# Nanobody design against a ribonuclease R winged-helix domain-containing protein

Target sequence: MGFKELLKEDQRLVILRSLHDMTGYEANESILDSCLDTYGHNISRDAVRTHLAWLEEQGFIEIRSVLDCQVAKLTGRGEDVATGQAVVPGVKRPRA

Starting nanobody, numbered sequentially along the chain: QVQLQESGGGLVQAGGSLRLSCAASGNISPLAPMGWYRQAPGKEREFVAAIFFQDDTEYADSVKGRFTISRDNAKNTVYLQMNSLKPEDTAVYYCASDGDRYWGQGTQVTVSS

A model of the two together, with the target as the first chain:
Amino acid sequence: MGFKELLKEDQRLVILRSLHDMTGYEANESILDSCLDTYGHNISRDAVRTHLAWLEEQGFIEIRSVLDCQVAKLTGRGEDVATGQAVVPGVKRPRA
Amino acid sequence: QVQLQESGGGLVQAGGSLRLSCAASGNISPLAPMGWYRQAPGKEREFVAAIFFQDDTEYADSVKGRFTISRDNAKNTVYLQMNSLKPEDTAVYYCASDGDRYWGQGTQVTVSS
Repeated sequence: MGFKELLKEDQRLVILRSLHDMTGYEANESILDSCLDTYGHNISRDAVRTHLAWLEEQGFIEIRSVLDCQVAKLTGRGEDVATGQAVVPGVKRPRA
Repeated sequence: QVQLQESGGGLVQAGGSLRLSCAASGNISPLAPMGWYRQAPGKEREFVAAIFFQDDTEYADSVKGRFTISRDNAKNTVYLQMNSLKPEDTAVYYCASDGDRYWGQGTQVTVSS
């Protein structure tokens, strides 16, 4: 696995862990973009939306739209991945 | 806008050690993921190691247990400690940031048998 692939998998982990830390386990895409920045990931809003679509397809989050802004909410399966209780291809394993 | 400068390469006997350094400057966060690639003559560039937020590290299978990546955020510098070197480790080693978005010019490592 190369650095570029690891980078994307880490970005997905940051999104899931950020949601896990939020009240109600949800956040809008702008907040998630900011969370990624604090972990050293400076990516576009389109890249965030691409990750959210992928995570929803896997069943790790649910997405709703509010005034053209996506809101993501962590699922129970997504919580297992965020905490490392489940390890799945496409999401980096959380640090112990 | 981001400048990466590798150093520490050289000639070493098999079984020996080298420590590579990569100094980063310019508009780059000290939290940005950093890594090392290498390229032997006539071969494709391959991943060696990467370091993420809070020193979370990843390694290629071929170097696990022999190489250690680390960084000093105060100096904005990433290190690759290479132990138990083999002739197969001979390559130009490149520092990279944000996956493969930014690259250094490389440093030659030659391991003699």

All structures and binding effects described here were computed, and none were measured.

## CDR1 and the target's Phe3

The first variant combined A32G and P33V in CDR1 with A96I in CDR3. Pro33 had rested against the target's Phe3, Leu7 and Gly40, while Ala32 grazed Gly40 and Ala96 grazed Phe3. Predicted affinity was essentially unchanged, and the starting design stayed. Ile96 reached the target's Phe3, but Val33 lost Gly40 and the binder's Phe52 lost Phe3 and Leu7, so gains and losses may have cancelled.

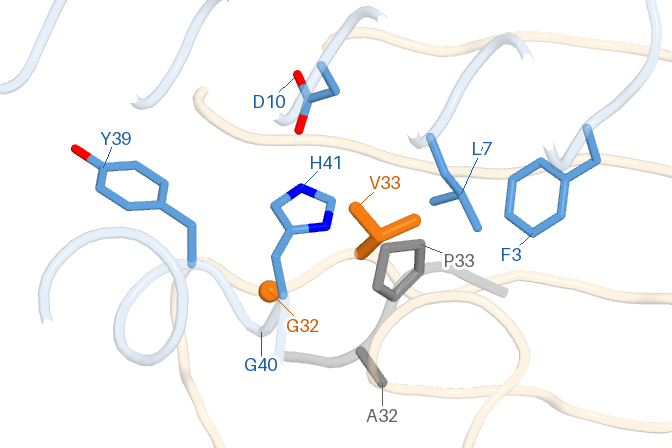
P33V and A32G near the target's Phe3, Leu7 and Gly40, with old side chains in gray, new ones in orange and target residues in blue. Here and below, any dashes link polar atoms that lie close in one sampled model; a bond that most other predictions lack is treated as absent in the text.

## CDR2 and the target's charged residues

Next came E58F in CDR2 and S97F in CDR3. Glu58 had lain against the target's Leu6 and formed a salt bridge with Lys92, while Ser97 only brushed Phe3. Predicted affinity fell, and both were dropped. Phe58 kept Leu6 but lost Lys92, and Phe97 gained nothing. An aromatic ring may suit this partly charged site less well than a carboxylate.

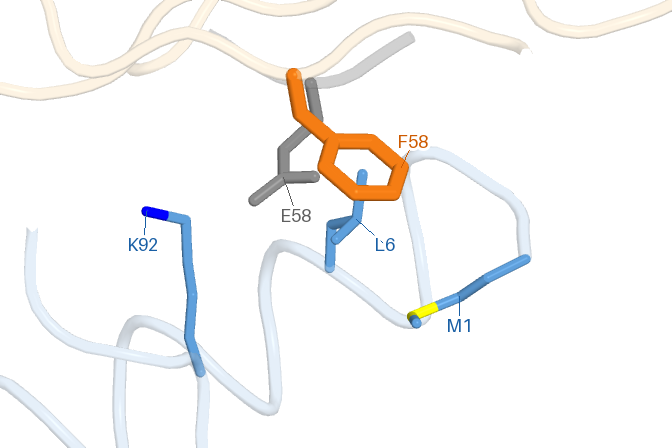
E58F beside the target's Leu6 and Lys92.

E58D shortened that same acidic side chain, and L31F enlarged a CDR1 residue that had skimmed the target's Thr38, Tyr39 and Gly40. The pair was expected to enhance affinity and became the best design so far. Asp58 retained the Leu6 contact and the Lys92 salt bridge, and Phe31 still touched the target only lightly. The contacts did not explain the gain.

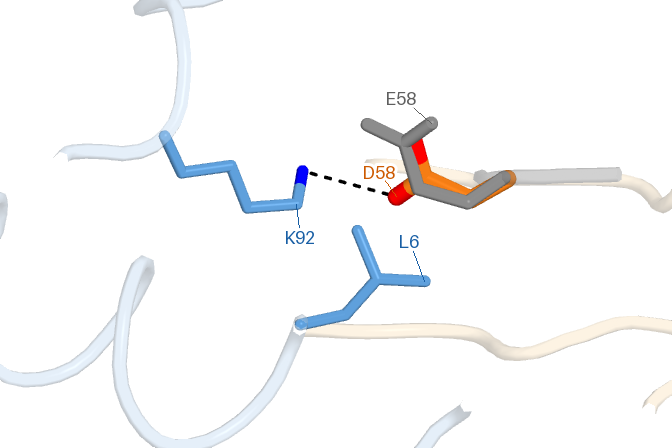
E58D with the target's Leu6 and Lys92.

Q54E, D56G and T57V then altered CDR2. Gln54 had no consistent partner, and Thr57 made a backbone hydrogen bond to the target's Arg95. Asp56 formed salt bridges with Lys92 and Arg95 but sat near the like-charged Asp10. Predicted affinity decreased, so the variant was set aside. Glu54 paired with the target's Arg17, but Gly56 and Val57 merely grazed Lys92. Losing the Arg95 hydrogen bond and the Asp56 bridges together may have cost more than the rest of this variant repaid.

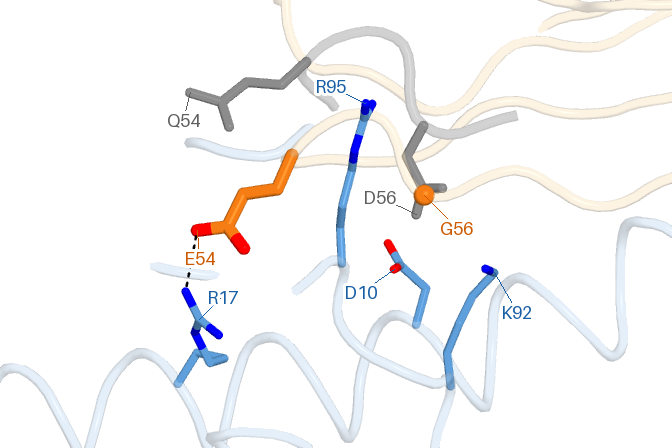
D56G and Q54E among the target's Asp10, Arg17, Lys92 and Arg95.

Another variant joined D56G to M34L and F52L. Asp56 again started between the target's Asp10 and its basic partners, Met34 brushed Phe3, and Phe52 covered Phe3, Leu6, Leu7, Asp10 and Lys92. Predicted affinity rose, making this the best design so far. Leu52 kept Leu6, Asp10 and Lys92, Leu34 still only brushed Phe3, and Gly56 had no stable contact. The binder's Phe53 gained a backbone hydrogen bond to Asp10, Ser29 bonded to the Thr38 backbone, and Phe31 settled against Tyr39.

A smaller residue at 52 and the removal of an acid near the target's Asp10 may have let the loops seat better. The gain came despite losing the Asp56 and Asp58 salt bridges and the Thr57 hydrogen bond, so these were evidently dispensable in this setting.

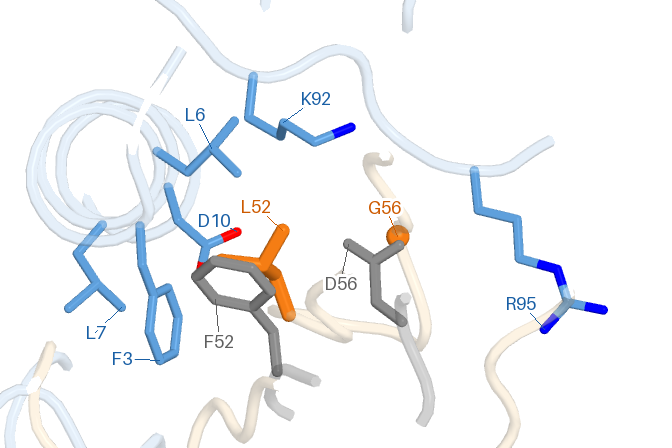
F52L and D56G near the target's Leu6, Asp10, Lys92 and Arg95.

## Around the target's Tyr39

L52F and F53Y were tried with D100W in CDR3. Leu52 had touched the target's Leu6, Asp10 and Lys92, and Asp100 paired with Lys4. Phe53, besides bonding to Asp10, nestled against Leu13, Val14, Arg17 and Tyr39. The variant was far inferior by the score and was discarded. No reliable complex was predicted. Since Phe52 had been tolerated earlier, the likelier causes were a hydroxyl added at the largely nonpolar site of residue 53, or the bulky Trp100.

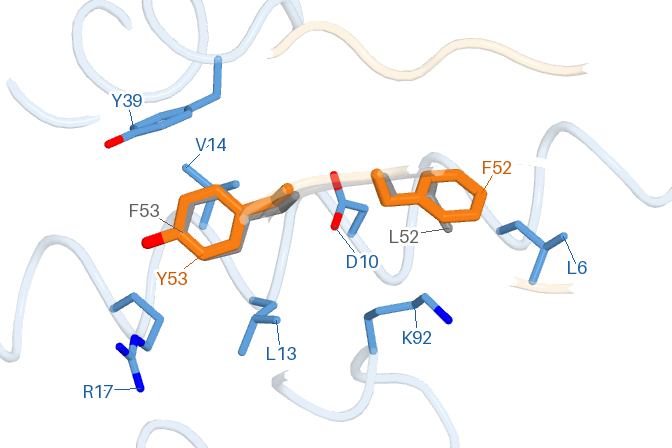
F53Y and L52F with the target's Leu6, Asp10, Leu13, Val14, Arg17 and Tyr39.

F31Y, A50S and F53L followed. Phe31 had leaned on the target's Tyr39, Ala50 on Phe3, and Phe53 on the patch around Leu13 and Val14. Predicted affinity dropped sharply, and none was kept. The binding mode became uncertain. Leucine may have underfilled the space left by the ring, or the new hydroxyls may have suited their nonpolar neighbours poorly.

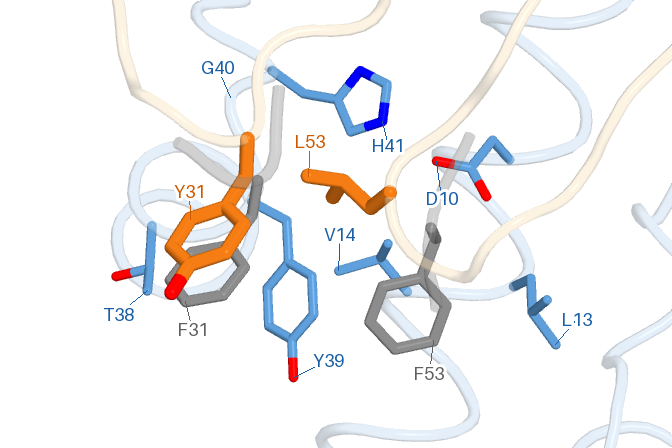
F53L and F31Y near the target's Leu13, Val14 and Tyr39.

F31L was next combined with G99A and D100N. Phe31 had contacted the target's Tyr39, Gly99 skimmed Phe3, Lys4 and Leu7, and Asp100 made the Lys4 salt bridge. Predicted affinity held about level, and the best design so far stood. Leu31 still met Tyr39, while Ala99 and Asn100 made only glancing contacts and Leu52 lost Leu6. Neither a ring at 31 nor the Lys4 bridge appeared essential.

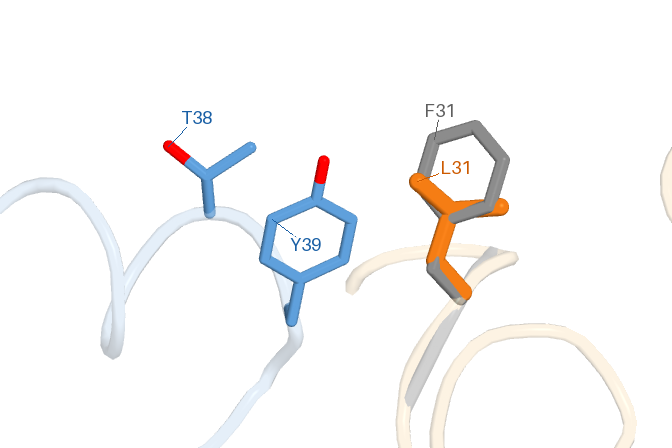
F31L beside the target's Thr38 and Tyr39.

F31L was also tried with Q54E and S97H. Phe31 again began against the target's Tyr39, Gln54 lightly touched Arg17 and Arg95, and Ser97 had no regular partner. This set was expected to help and became the best design so far. Leu31 held Tyr39, Glu54 formed a salt bridge with Arg17, and His97 brushed Phe3 and Gly40. The new charge pair was a plausible contributor, although it had not been enough in the earlier variant containing T57V.

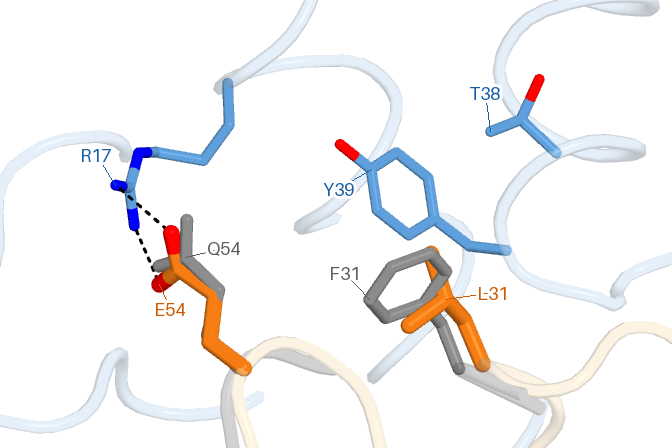
F31L and Q54E with the target's Arg17, Thr38 and Tyr39.

## Around the target's Leu6 and Leu7

L52P came with D98Q and G99N in CDR3. Leu52 had rested on the target's Leu6 and Asp10, while Asp98 grazed Leu7 and Gly99 grazed both Leu7 and Phe3. The mutations were expected to reduce affinity greatly and were dropped. The model gave no dependable placement. Proline lacks a backbone NH and restricts the chain, so it may have distorted CDR2, though the CDR3 changes could also have contributed.

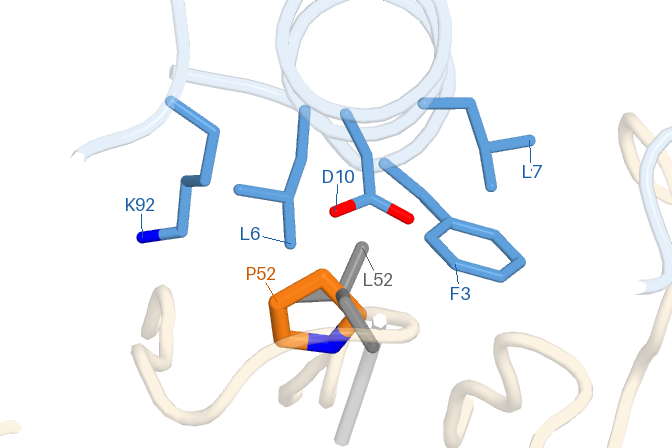
L52P near the target's Phe3, Leu6, Leu7 and Asp10.

G56N, D58E and H97S made up the next variant. Gly56 had no steady partner, Asp58 lay against the target's Leu6, and His97 skimmed Phe3 and Gly40. Predicted affinity hardly moved, so the mutations were not adopted. Asn56 bonded to the target's Arg93 backbone and met Arg95, Glu58 formed the Lys92 bridge, and Ser97 just grazed Phe3. Leu52 traded Leu6 for Lys92. Polar contacts with this basic loop may add little because they compete with water.

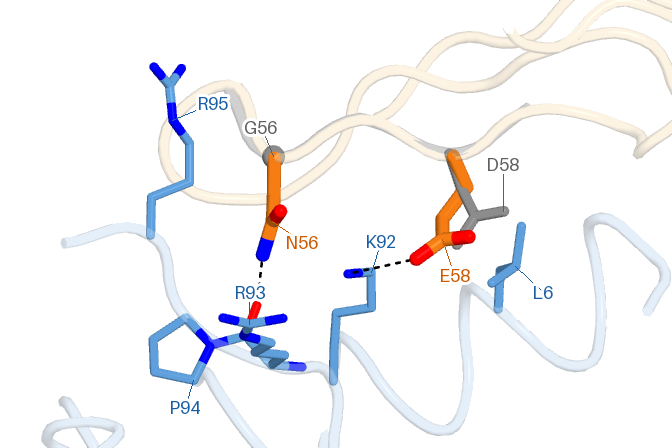
G56N and D58E beside the target's Leu6, Lys92, Arg93 and Arg95.

L34W, A50F and E54Y introduced aromatic rings. Leu34 had brushed the target's Phe3, Ala50 sat against it, and Glu54 paired with Arg17. Predicted affinity fell steeply, and the variant was discarded. No trustworthy structure of the complex emerged. The rings may have crowded Phe3 or the nanobody's own core, and tyrosine could not supply the charge for the Arg17 bridge.

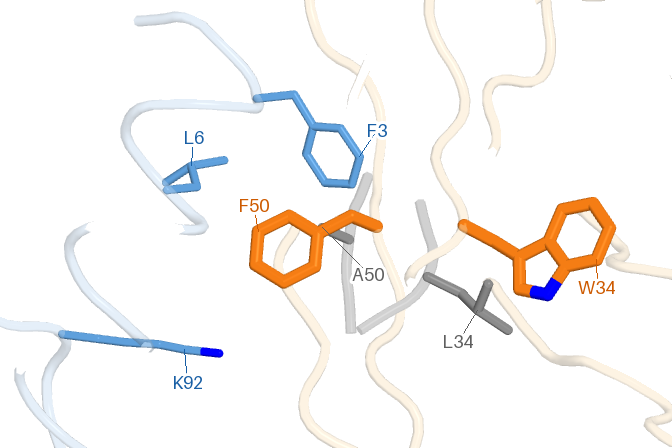
A50F and L34W near the target's Phe3 and Leu6.

L52Y and F53Y were then combined with G99Q. Leu52 had contacted the target's Leu6 and Asp10, Phe53 occupied the patch by Leu13, Val14, Arg17 and Tyr39, and Gly99 skimmed Phe3 and Leu7. These changes were expected to hurt badly and were not kept. The nanobody could not be placed with confidence. This echoed the earlier F53Y variant and suggested little tolerance for a hydroxyl there, without isolating it.

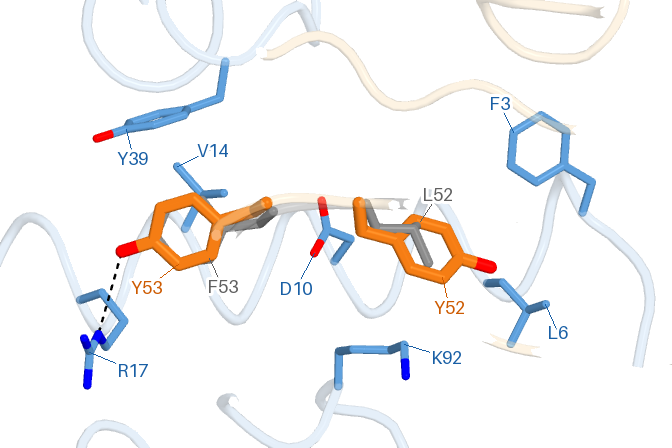
F53Y and L52Y with the target's Leu6, Asp10, Val14, Arg17 and Tyr39.

## CDR1 and CDR2 along the target's helices

S29R, L31M and P33R all lay in CDR1. Ser29 had bonded to the target's Thr38 backbone, Leu31 met Tyr39, and Pro33 fitted against Phe3, Leu7, Gly40 and His41. Predicted affinity decreased greatly, leaving the best design so far in place. No binding mode was reliable. Valine had been tolerated at 33, so a long, charged arginine may have been a poor match for a site needing something compact and nonpolar.

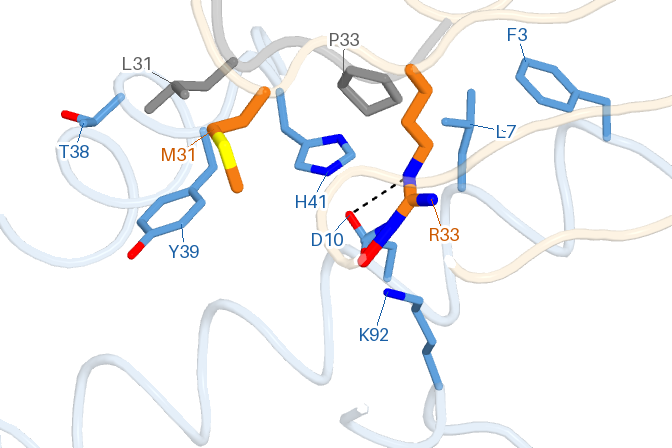
P33R and L31M near the target's Phe3, Leu7, Tyr39 and His41.

Another variant carried L31I, L52K and F53S. Leu31 had touched the target's Tyr39, Leu52 touched Leu6 and Asp10, and Phe53 spanned Leu13, Val14, Arg17 and Tyr39. By the score it was much inferior, and it was dropped. Its placement was uncertain. Lysine and serine probably removed much of the hydrophobic surface that CDR2 offered, even though lysine could in principle pair with Asp10.

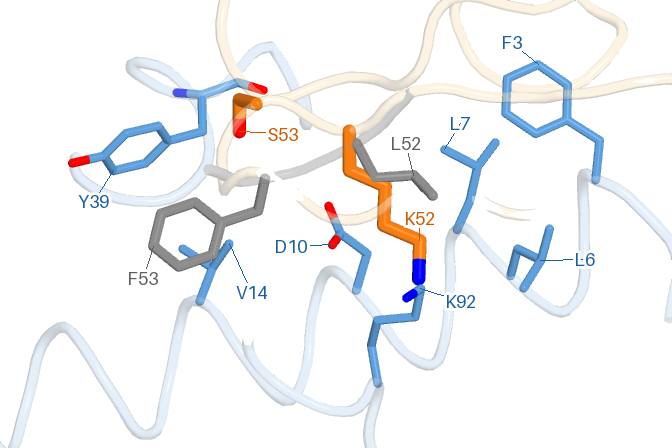
F53S and L52K, overlaid on the earlier design's pose, with the target's Leu6, Asp10, Val14 and Tyr39.

L52F, E54Q and H97S restored starting residues. Leu52 had lain against the target's Leu6 and Asp10, Glu54 paired with Arg17, and His97 brushed Phe3 and Gly40. Predicted affinity fell, and the reversions were not kept. Phe52 spread onto Phe3, Leu7 and Lys92, and Asp58 regained its Lys92 bridge. However, Gln54 only grazed Arg17 and Arg95, Ser97 lost contact, and Pro33 lost Gly40. The missing Arg17 bridge or the bulkier residue at 52 may have been responsible.

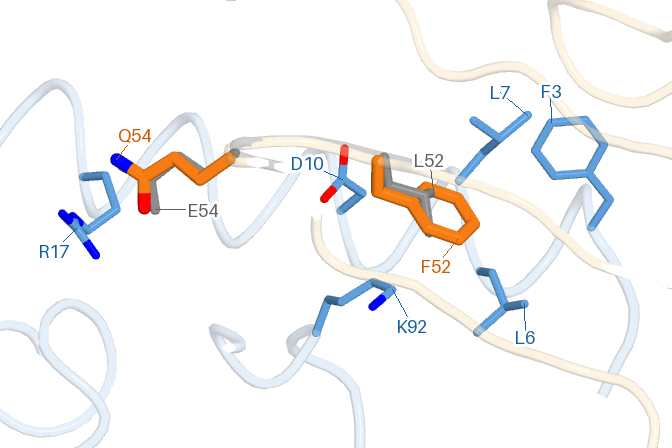
L52F and E54Q among the target's Phe3, Leu6, Leu7, Asp10 and Arg17.

## The complete interface

The best design overall carried M34L, F52L, Q54E, D56G, E58D and S97H, with position 31 back at leucine. Its predicted affinity was far above that of the start, and its interface was modelled with confidence.

Final sequence: QVQLQESGGGLVQAGGSLRLSCAASGNISPLAPLGWYRQAPGKEREFVAAILFEDGTDYADSVKGRFTISRDNAKNTVYLQMNSLKPEDTAVYYCAHDGDRYWGQGTQVTVSS

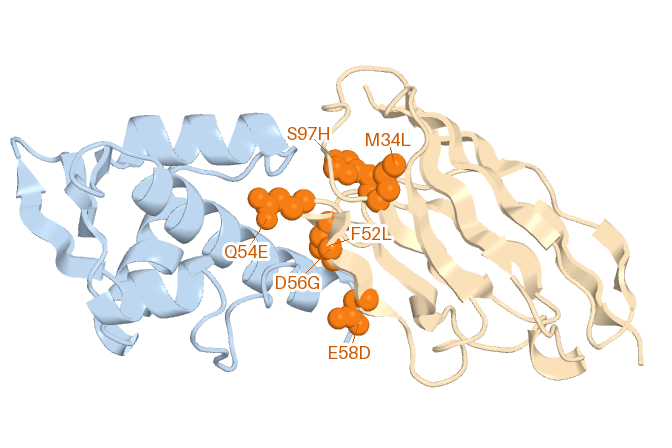
The final complex, with the target in pale blue, the binder in pale orange and side chains that differ from the start as orange spheres.

## What this target wants from a binder

The predictions favored nonpolar cover for the target's helices. Its Phe3 was enclosed by the binder's Pro33, Ala50 and framework Tyr37 and Phe47, with compact residues apparently suiting 33 and 50. Its Leu6 was met by Phe47, Leu52 and Asp58. At binder position 52, the best designs had leucine, with phenylalanine tolerated. Phe53 covered the target's Leu13, Val14, Arg17 and Tyr39, and every variant replacing it lost a reliable pose, though always alongside other mutations.

Around this core, the predictions favored leucine or phenylalanine at 31 against the target's Tyr39, Ser29 bonding to its Thr38 backbone, and glutamate at 54 facing its Arg17. The best design also had no acid at 56, near the target's Asp10. Salt bridges to the target's Lys4, Lys92 and Arg95 appeared optional.

The changes to avoid, judging from combined mutations, were replacing Phe53 or Ala50, putting arginine at 33, and putting proline, lysine or tyrosine at 52.